The target was a nitroreductase family protein from Bacillota. Its site combined helices, strands and loops, with hydrophobic patches bordered by charged side chains. A 65-residue minibinder met this surface through its first and third helices and its C-terminal loop, with a further contact from its second helix. All structures and outcomes described here came from computed predictions, and no affinity was measured.

Target sequence: MDLYTAINQRHTIRDFQDKEVPTDVLHRILNAGLKAPTNDHMRNWEFIVITDPVEKAKIISKIPKKISKKQVEDFLERCQMSDTSQRAMYMDAVPKQYQMLYYSSALVLPLFRQDTPLLKPKTLSDLNAFASIWCCIDHILLAATAEGLGVALRIPFDKEIKYLKEVLGHPDNYFMPCYLSIGYPVENASLYKQHEFDIKEKLHINRW

Starting binder sequence: DILEEFYEQLLKFAKNDEEREEAKEAAEEFKEYLEEYGDKMTDEEIKRAARYTLMRFLGYGPIFF

In silico complex, binder last:
């Protein structure tokens, strides 16, 4: 698949077939991630792959299993979210947060090394490792698209982070930026119209 | 006011004593945030920050598309 075709086709997919992703396909996607730019060429990245349903349920057990459409409607109303496109996206995506991880063919947990405090940087360079892992993750998203796969991501909340530290056993200086769910999209998987932007609307020459 | 409305919203979603305690902690955390930054924020920015805190409490997001 052409690079710009993959970029244009990349959409978050939360609805997966009950179909296994072959190990060689998964490894190609993860190897594409390892090609991302990184500060100082360190690539202090690790990946935990979860395929066993019992282990998946354990790993994601702190995520709400059931969120009704009524609960999401009440939430959106109280938040005064007025954009109809944004409301429709939340109405579909919020109830799927648990199931998109559980019903994926592979649950991938990337981790990156950070020796200085992640949440209280002293300089912009203290965030180089965080920027580097997200370059890696974006390469994974594009490579998965080129393989005909869908990916969804979730950023863990504080209770999930604390729990994951206990159950995964990773070192104190390794952090999980997100879960990645990977699988084959169902035929009628939810897709969302993305806002169109013209670079001319966001481009500044020589100054703001 | 925004803090009182926010705390009431959190309590409506709490299903047991543990979640009610978590709601109290979230409201206190949001109050501290507003004490530090609120003088520099518009009403809309404050509403957006409250929304994000509520999403954290409910486990709903952030949502990527």
């Amino acid at each position: 698949m052409d690079l710009y075709t993959a970029i244009n086709q990349r959409h978050t997919i939360r609805d997966f077939q009950d179909k296994e992703v072959p190990t060689d396909v998964l490894h190609r996607i993860l190897n594409a991630g390892l090609k991302a730019p990184t500060n100082d060429h360190m690539r202090n990245w690790e990946f935990i792959v979860i395929t066993d349903p019992v282990e998946k349920a354990k790993i994601i057990s702190k995520i709400p299993k059931k969120i009704s459409k009524k609960q999401v409607e009440d939430f959106l109303e109280r938040c005064q979210m007025s954009d109809t496109s944004q409301r429709a996206m939340y109405m579909d995506a919020v109830p799927k947060q648990y199931q998109m991880l559980y019903y994926s063919s592979a649950l991938v947990l990337p981790l990156f090394r950070q020796d200085t405090p992640l949440l209280k940087p002293k300089t912009l360079s203290d965030l180089n490792a965080f920027a580097s892992i997200w370059c890696c993750i974006d390469h994974i998203l594009l490579a998965a698209t080129a393989e005909g796969l869908g990916v969804a991501l979730r950023i863990p909340f504080d209770k999930e982070i604390k729990y994951l530290k206990e159950v995964l056993g990773h070192p104190d200086n390794y952090f999980m930026p997100c879960y990645l769910s990977i699988g084959y999209p169902v035929e009628n998987a939810s897709l969302y119209k993305q806002h169109e932007f013209d670079i001319k609307e966001k481009l500044h020459i020589n100054r703001w | 006011d925004i803090l009182e409305e926010f705390y009431e919203q959190l309590l409506k979603f709490a299903k047991n004593d543990e979640e009610r305690e978590e709601a109290k902690e979230a409201a206190e955390e949001f109050k501290e945030y507003l004490e530090e930054y609120g003088d520099k924020m518009t009403d809309e920015e404050i509403k957006r920050a409250a929304r994000y805190t509520l999403m954290r409490f409910l486990g709903y997001g952030p949502i990527f598309f």

Each variant was built on and compared with the current lead, initially the starting design. Swaps always denote binder residues.

The first variant was Arg51Ala/Leu54Met/Phe65Gln. In helix 3, Arg51 had rested on target Cys79 and Met81, and Leu54 on Phe75; the terminal Phe65 lay against target Met89, Tyr90, Ala93 and Tyr192. The prediction was essentially unchanged, so the lead stayed. Ala51 lost Met81, while Met54 kept Phe75. Gln65 gave up most of the ring's packing but added hydrogen bonds to target Arg14 and Gln194, perhaps an even trade.

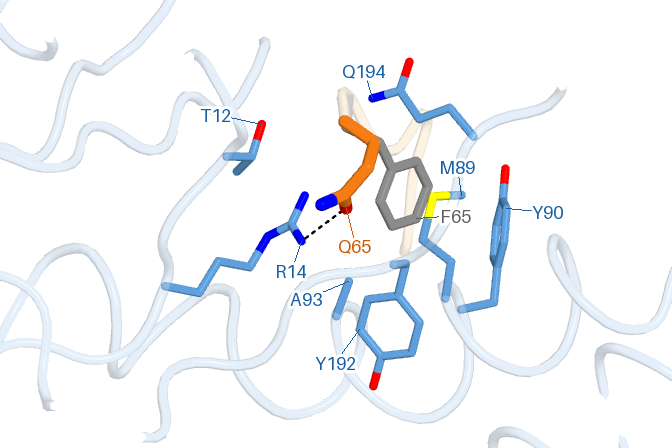
Phe65Gln, with the old side chain in gray, the new one in orange, and target residues including Arg14, Met89 and Gln194 in blue. These views use one predicted model apiece and draw its polar contacts as dashes; only those that persist from model to model count as bonds in the text.

Tyr60Phe removed the hydroxyl from a C-terminal loop residue nestled against target Ile67, Phe75 and Val94. It came out behind in the prediction. The complex could not be modelled reliably, and the earlier contacts did not explain the loss.

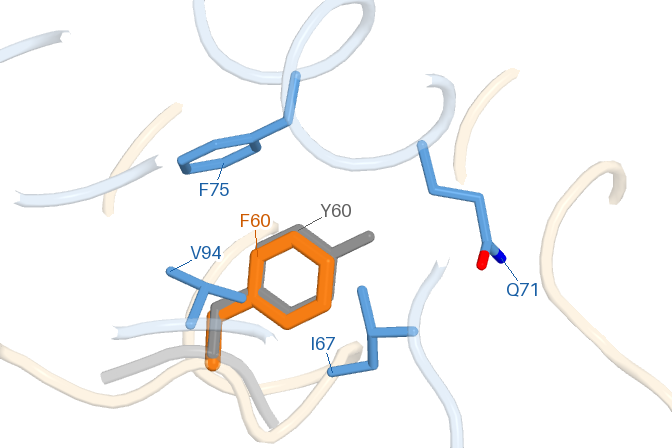
Tyr60Phe beside target Ile67, Gln71, Phe75 and Val94.

Lys15Gln/Tyr60Pro/Gly61Leu replaced the same tyrosine and two lightly engaged loop residues: Lys15 grazed target Gln71, and Gly61 grazed Ile155 and Phe157. A large predicted loss followed, again without a trustworthy binding geometry. Removing the aromatic ring and stiffening the backbone with proline and leucine may have disrupted the loop.

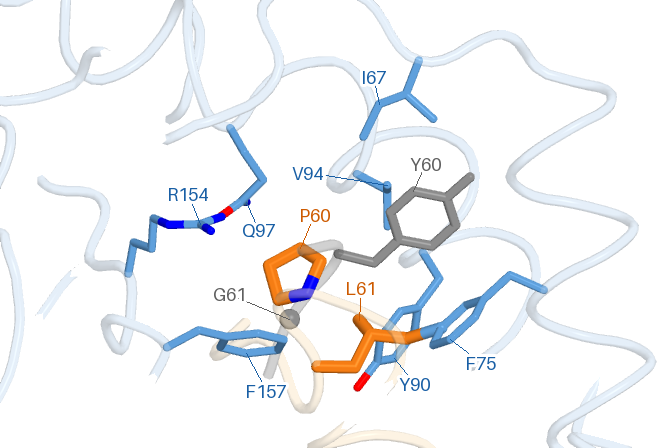
Tyr60Pro/Gly61Leu near target Ile67, Phe75, Val94 and Phe157.

Arg51Met removed the charge from the side chain lying on target Cys79 and Met81. The variant was predicted level with the current lead and was not kept. Met51 retained only Cys79, suggesting that neither the charge nor the Met81 contact mattered much.

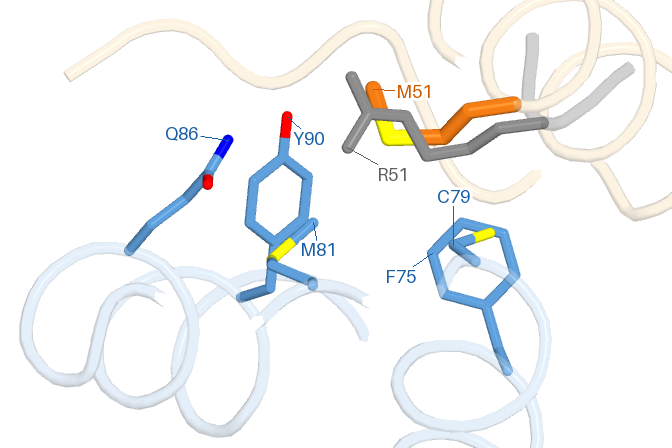
Arg51Met beside target Cys79 and Met81.

Lys12Phe/Phe64Ile/Phe65Asn altered both ends of the binder. Lys12, in helix 1, had sat near the like charge of target Arg78; Phe64 touched target Leu153 and Ile155, and Phe65 the patch around Met89. This variant gave a predicted gain and became the current lead. Phe12 settled against target Asp74 and Arg78, Ile64 preserved its predecessor's contacts, and Asn65 added a hydrogen bond to target Arg14. Relief of charge repulsion and a polar partner for Arg14 were plausible contributors, though the swaps were not separated.

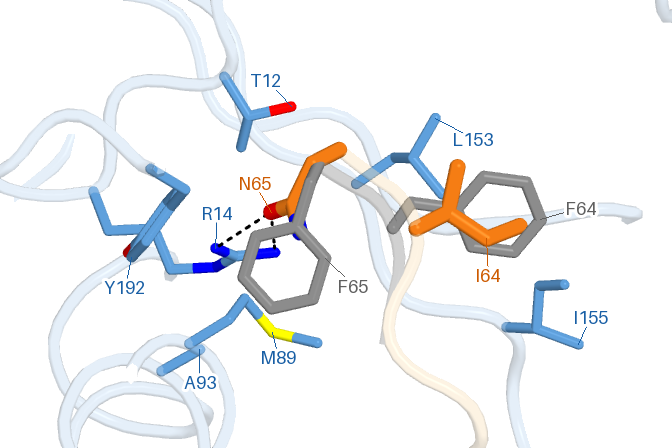
Phe64Ile/Phe65Asn among target Arg14, Met89, Leu153 and Ile155.

Ile63Arg/Ile64Val/Asn65Arg rewrote the tail, where Ile63 touched target Met89, Tyr90, Val94 and Gln97, Ile64 touched Leu153 and Ile155, and Asn65 bonded to Arg14. The result was a predicted loss. Arg65 made new hydrogen bonds, including to target Ser85 and Gln194, but Arg63 lost Val94 and Gln97, and Val64 lost Ile155. Reduced hydrophobic packing, and added positive charge near target arginines, may have outweighed those bonds.

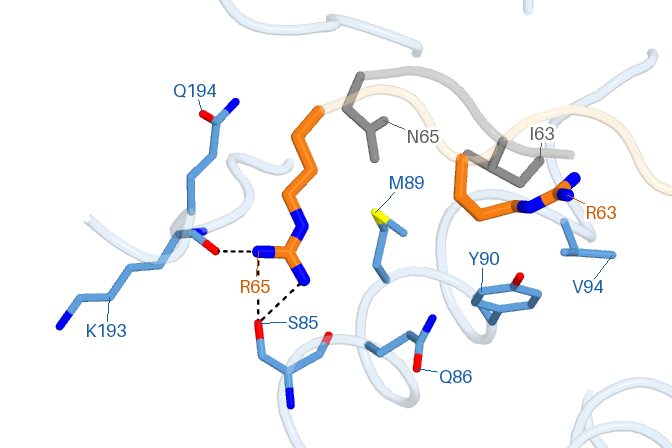
Ile63Arg/Asn65Arg near target Ser85, Met89, Val94 and Gln194.

Arg56Met/Ile63Val/Ile64Asn changed the helix 3 residue lying on target Phe157, together with the isoleucines contacting Val94 and Ile155. This variant fell behind in the prediction. Met56 kept Phe157, but Val63 no longer reached Val94 or Gln97, and Asn64 lost Ile155. Shorter or more polar side chains probably filled these hydrophobic surfaces less well.

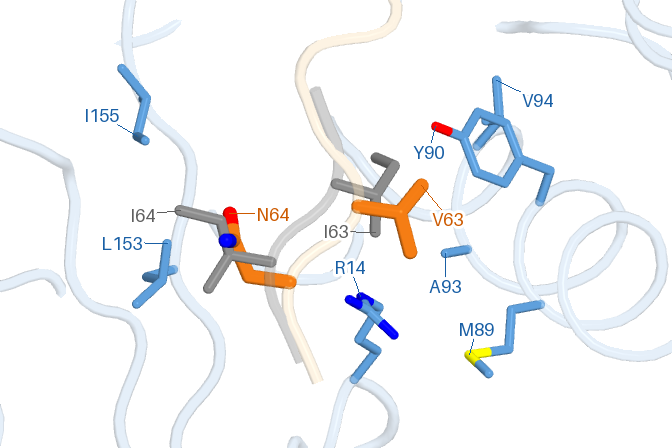
Ile63Val/Ile64Asn near target Tyr90, Val94, Leu153 and Ile155.

Arg51Lys conserved the charge beside target Cys79 and Met81. The prediction hardly moved, and the lead was retained. Like alanine and methionine, lysine touched only Cys79, consistent with a tolerant position.

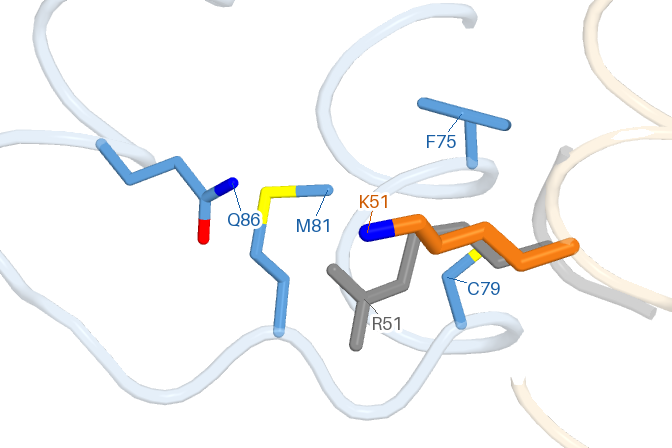
Arg51Lys beside target Cys79 and Met81.

Gln9Asn shortened a helix 1 side chain that hydrogen-bonded to the backbone of target Arg78. It came out ahead in the prediction and was carried forward. Asn9 both bonded to the Arg78 side chain and lay against that residue, so the shorter amide apparently fitted the arginine better.

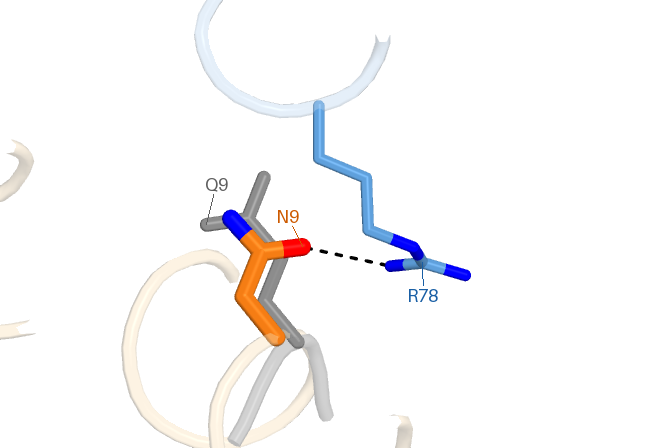
Gln9Asn beside target Arg78.

Phe12Lys/Ile63Pro/Ile64Phe restored two starting residues and introduced a proline. Phe12 had touched target Asp74 and Arg78, Ile63 the surface around Val94 and Gln97, and Ile64 Leu153 and Ile155. The predicted loss was large. Lys12 again faced the positive Arg78, Pro63 lost Gln97, and although Phe64 reached target Trp134, the backbone bond from Asn65 to target Arg10 disappeared. Renewed repulsion and a distorted tail were likely causes.

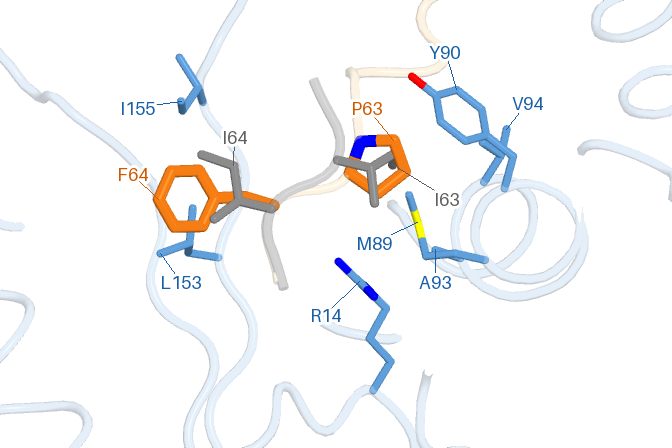
Ile63Pro/Ile64Phe among target Arg14, Val94, Leu153 and Ile155.

In Glu8Tyr/Lys15Asn/Asn65Thr, the first two original residues had only brushed target Arg78 and Gln71, respectively, whereas Asn65 bonded to target Arg10, Thr12 and Arg14. The prediction placed the variant behind the current lead. Tyr8 remained peripheral, Asn15 made no lasting contact, and Thr65 lost Thr12 and Arg14. Both tail isoleucines also shed some packing, suggesting a looser C-terminus.

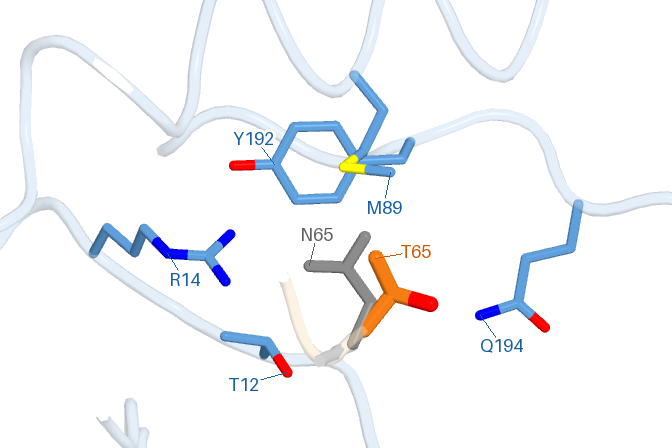
Asn65Thr near target Thr12, Arg14, Met89 and Tyr192.

Lys47Arg/Arg56Glu/Tyr60Phe combined a helix 3 position lacking stable target contact with Arg56, on target Phe157, and Tyr60, on Ile67, Phe75 and Val94. A predicted gain made this the current lead. Arg47 remained unengaged, Glu56 kept Phe157 and bonded to the backbone of target Asp158, and Phe60 added Gln71. Glutamate may have suited this backbone, close to the positive target Lys159. Because Tyr60Phe alone had lost on the starting design, its effect seemed to depend on context.

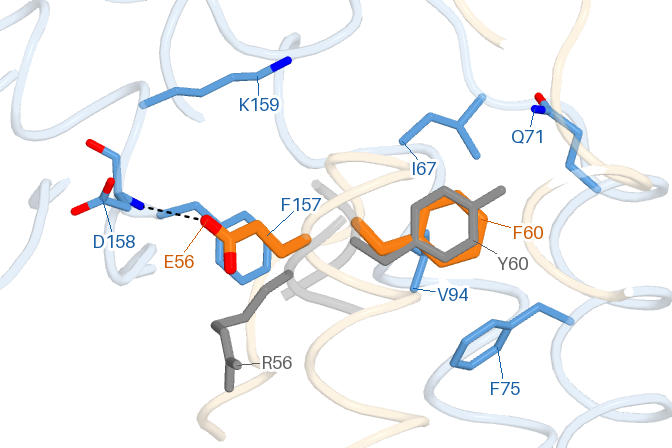
Arg56Glu/Tyr60Phe near target Gln71, Phe75, Phe157 and Asp158.

Phe12His/Lys15Thr/Glu56Arg exchanged the ring on target Asp74 and Arg78, the lysine skimming Gln71, and the glutamate bonded to Asp158. It produced a predicted loss. His12 hydrogen-bonded to Asp74 and Arg78 but no longer packed against Asp74, Thr15 was disengaged, and Arg56 lacked the backbone bond. This was consistent with a preference for Phe12 or Glu56, without distinguishing them.

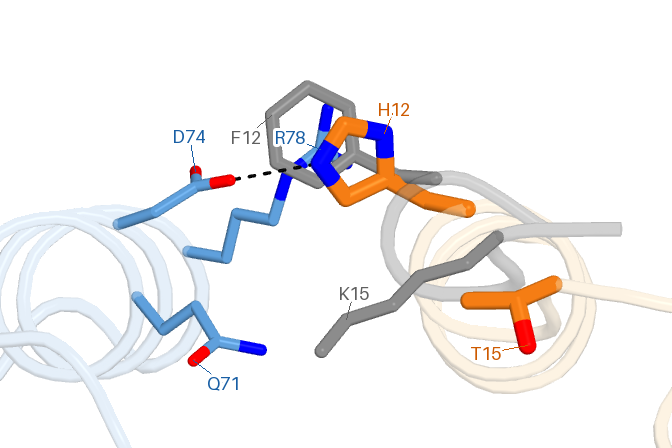
Phe12His/Lys15Thr near target Gln71, Asp74 and Arg78.

Leu54Met/Gly59Asn/Ile63Pro altered the leucine on target Phe75, the loop glycine whose backbone bonded to Arg154, and the isoleucine on Met89, Tyr90, Ala93 and Val94. This combination trailed in the prediction. Met54 and Pro63 kept the same partners, and Asn59 bonded to Arg154 through its side chain while adding target Lys62, Pro64 and Phe157. The contacts offered no clear explanation, though replacing glycine or adding proline could have strained the loop.

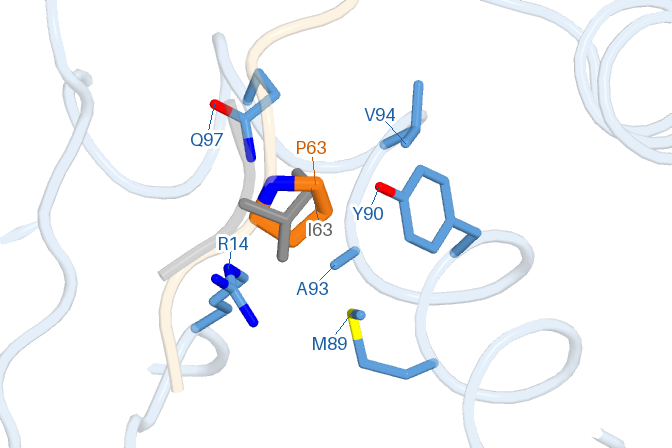
Ile63Pro beside target Met89, Tyr90, Ala93 and Val94.

Gly61Glu added a side chain where the loop passed lightly over target Gln97, Arg154 and Phe157. The variant came out behind in the prediction. Glu61 contacted Gln97 and Arg154 and bonded to the Ile155 backbone, but Gly59 lost its backbone bond to Arg154. Accommodating a side chain here probably displaced the loop.

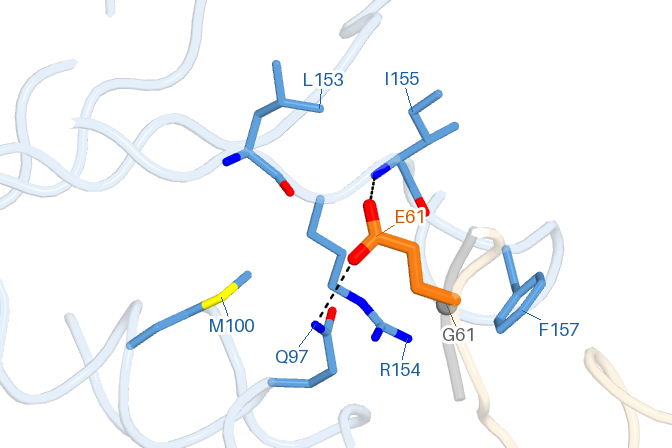
Gly61Glu among target Gln97, Arg154, Ile155 and Phe157.

Asn65Asp charged the terminal side chain, which had bonded to target Arg14 and touched Thr12, Met89 and Tyr192. The predicted outcome was neutral, leaving the lead in place. Asp65 lost Arg14, Met89 and Tyr192 but made backbone bonds to Thr12 and Gln194, apparently a comparable arrangement.

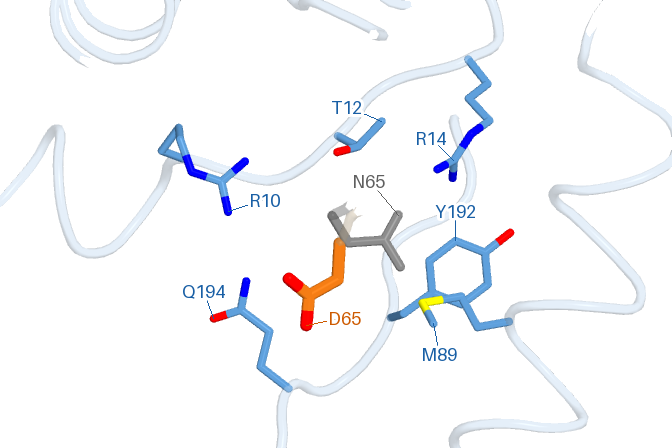
Asn65Asp near target Arg10, Thr12, Arg14 and Gln194.

The best design overall carried Gln9Asn/Lys12Phe/Lys47Arg/Arg56Glu/Tyr60Phe/Phe64Ile/Phe65Asn. It showed a large predicted gain over the starting design, with a confidently modelled interface.

Final binder sequence: DILEEFYENLLFFAKNDEEREEAKEAAEEFKEYLEEYGDKMTDEEIRRAARYTLMEFLGFGPIIN

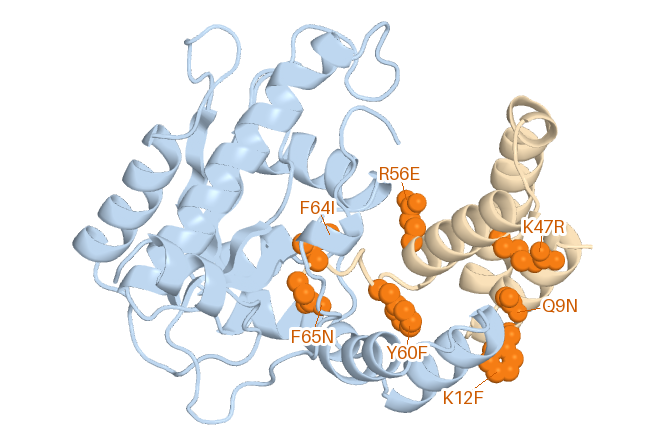
The final complex, with the target in pale blue, the binder in pale orange and side chains differing from the start as orange spheres.

For this target, the predictions favored a hydrophobic center with well-placed polar edges. Binder Phe13, Leu54, Met55, Leu58 and an aromatic residue at 60 surrounded target Phe75, while Pro62 and isoleucines at 63 and 64 covered the surfaces around Phe157, Val94 and Leu153. Target Arg78 was best met by a short amide at binder position 9 and a nonpolar ring at 12. The best design also had glutamate at 56, by the target Asp158 backbone, and a small polar residue at 65, where asparagine and aspartate were equivalent. Binder position 51 was permissive. Only the preferences for Asn9 and Gly61 were isolated by single swaps and retained; most others were inferred from combinations. The predictions argued against lysine facing target Arg78, shorter or polar replacements at binder positions 63 and 64, proline at 60 or 63, and replacing the glycines at 59 and 61, even when doing so added contacts.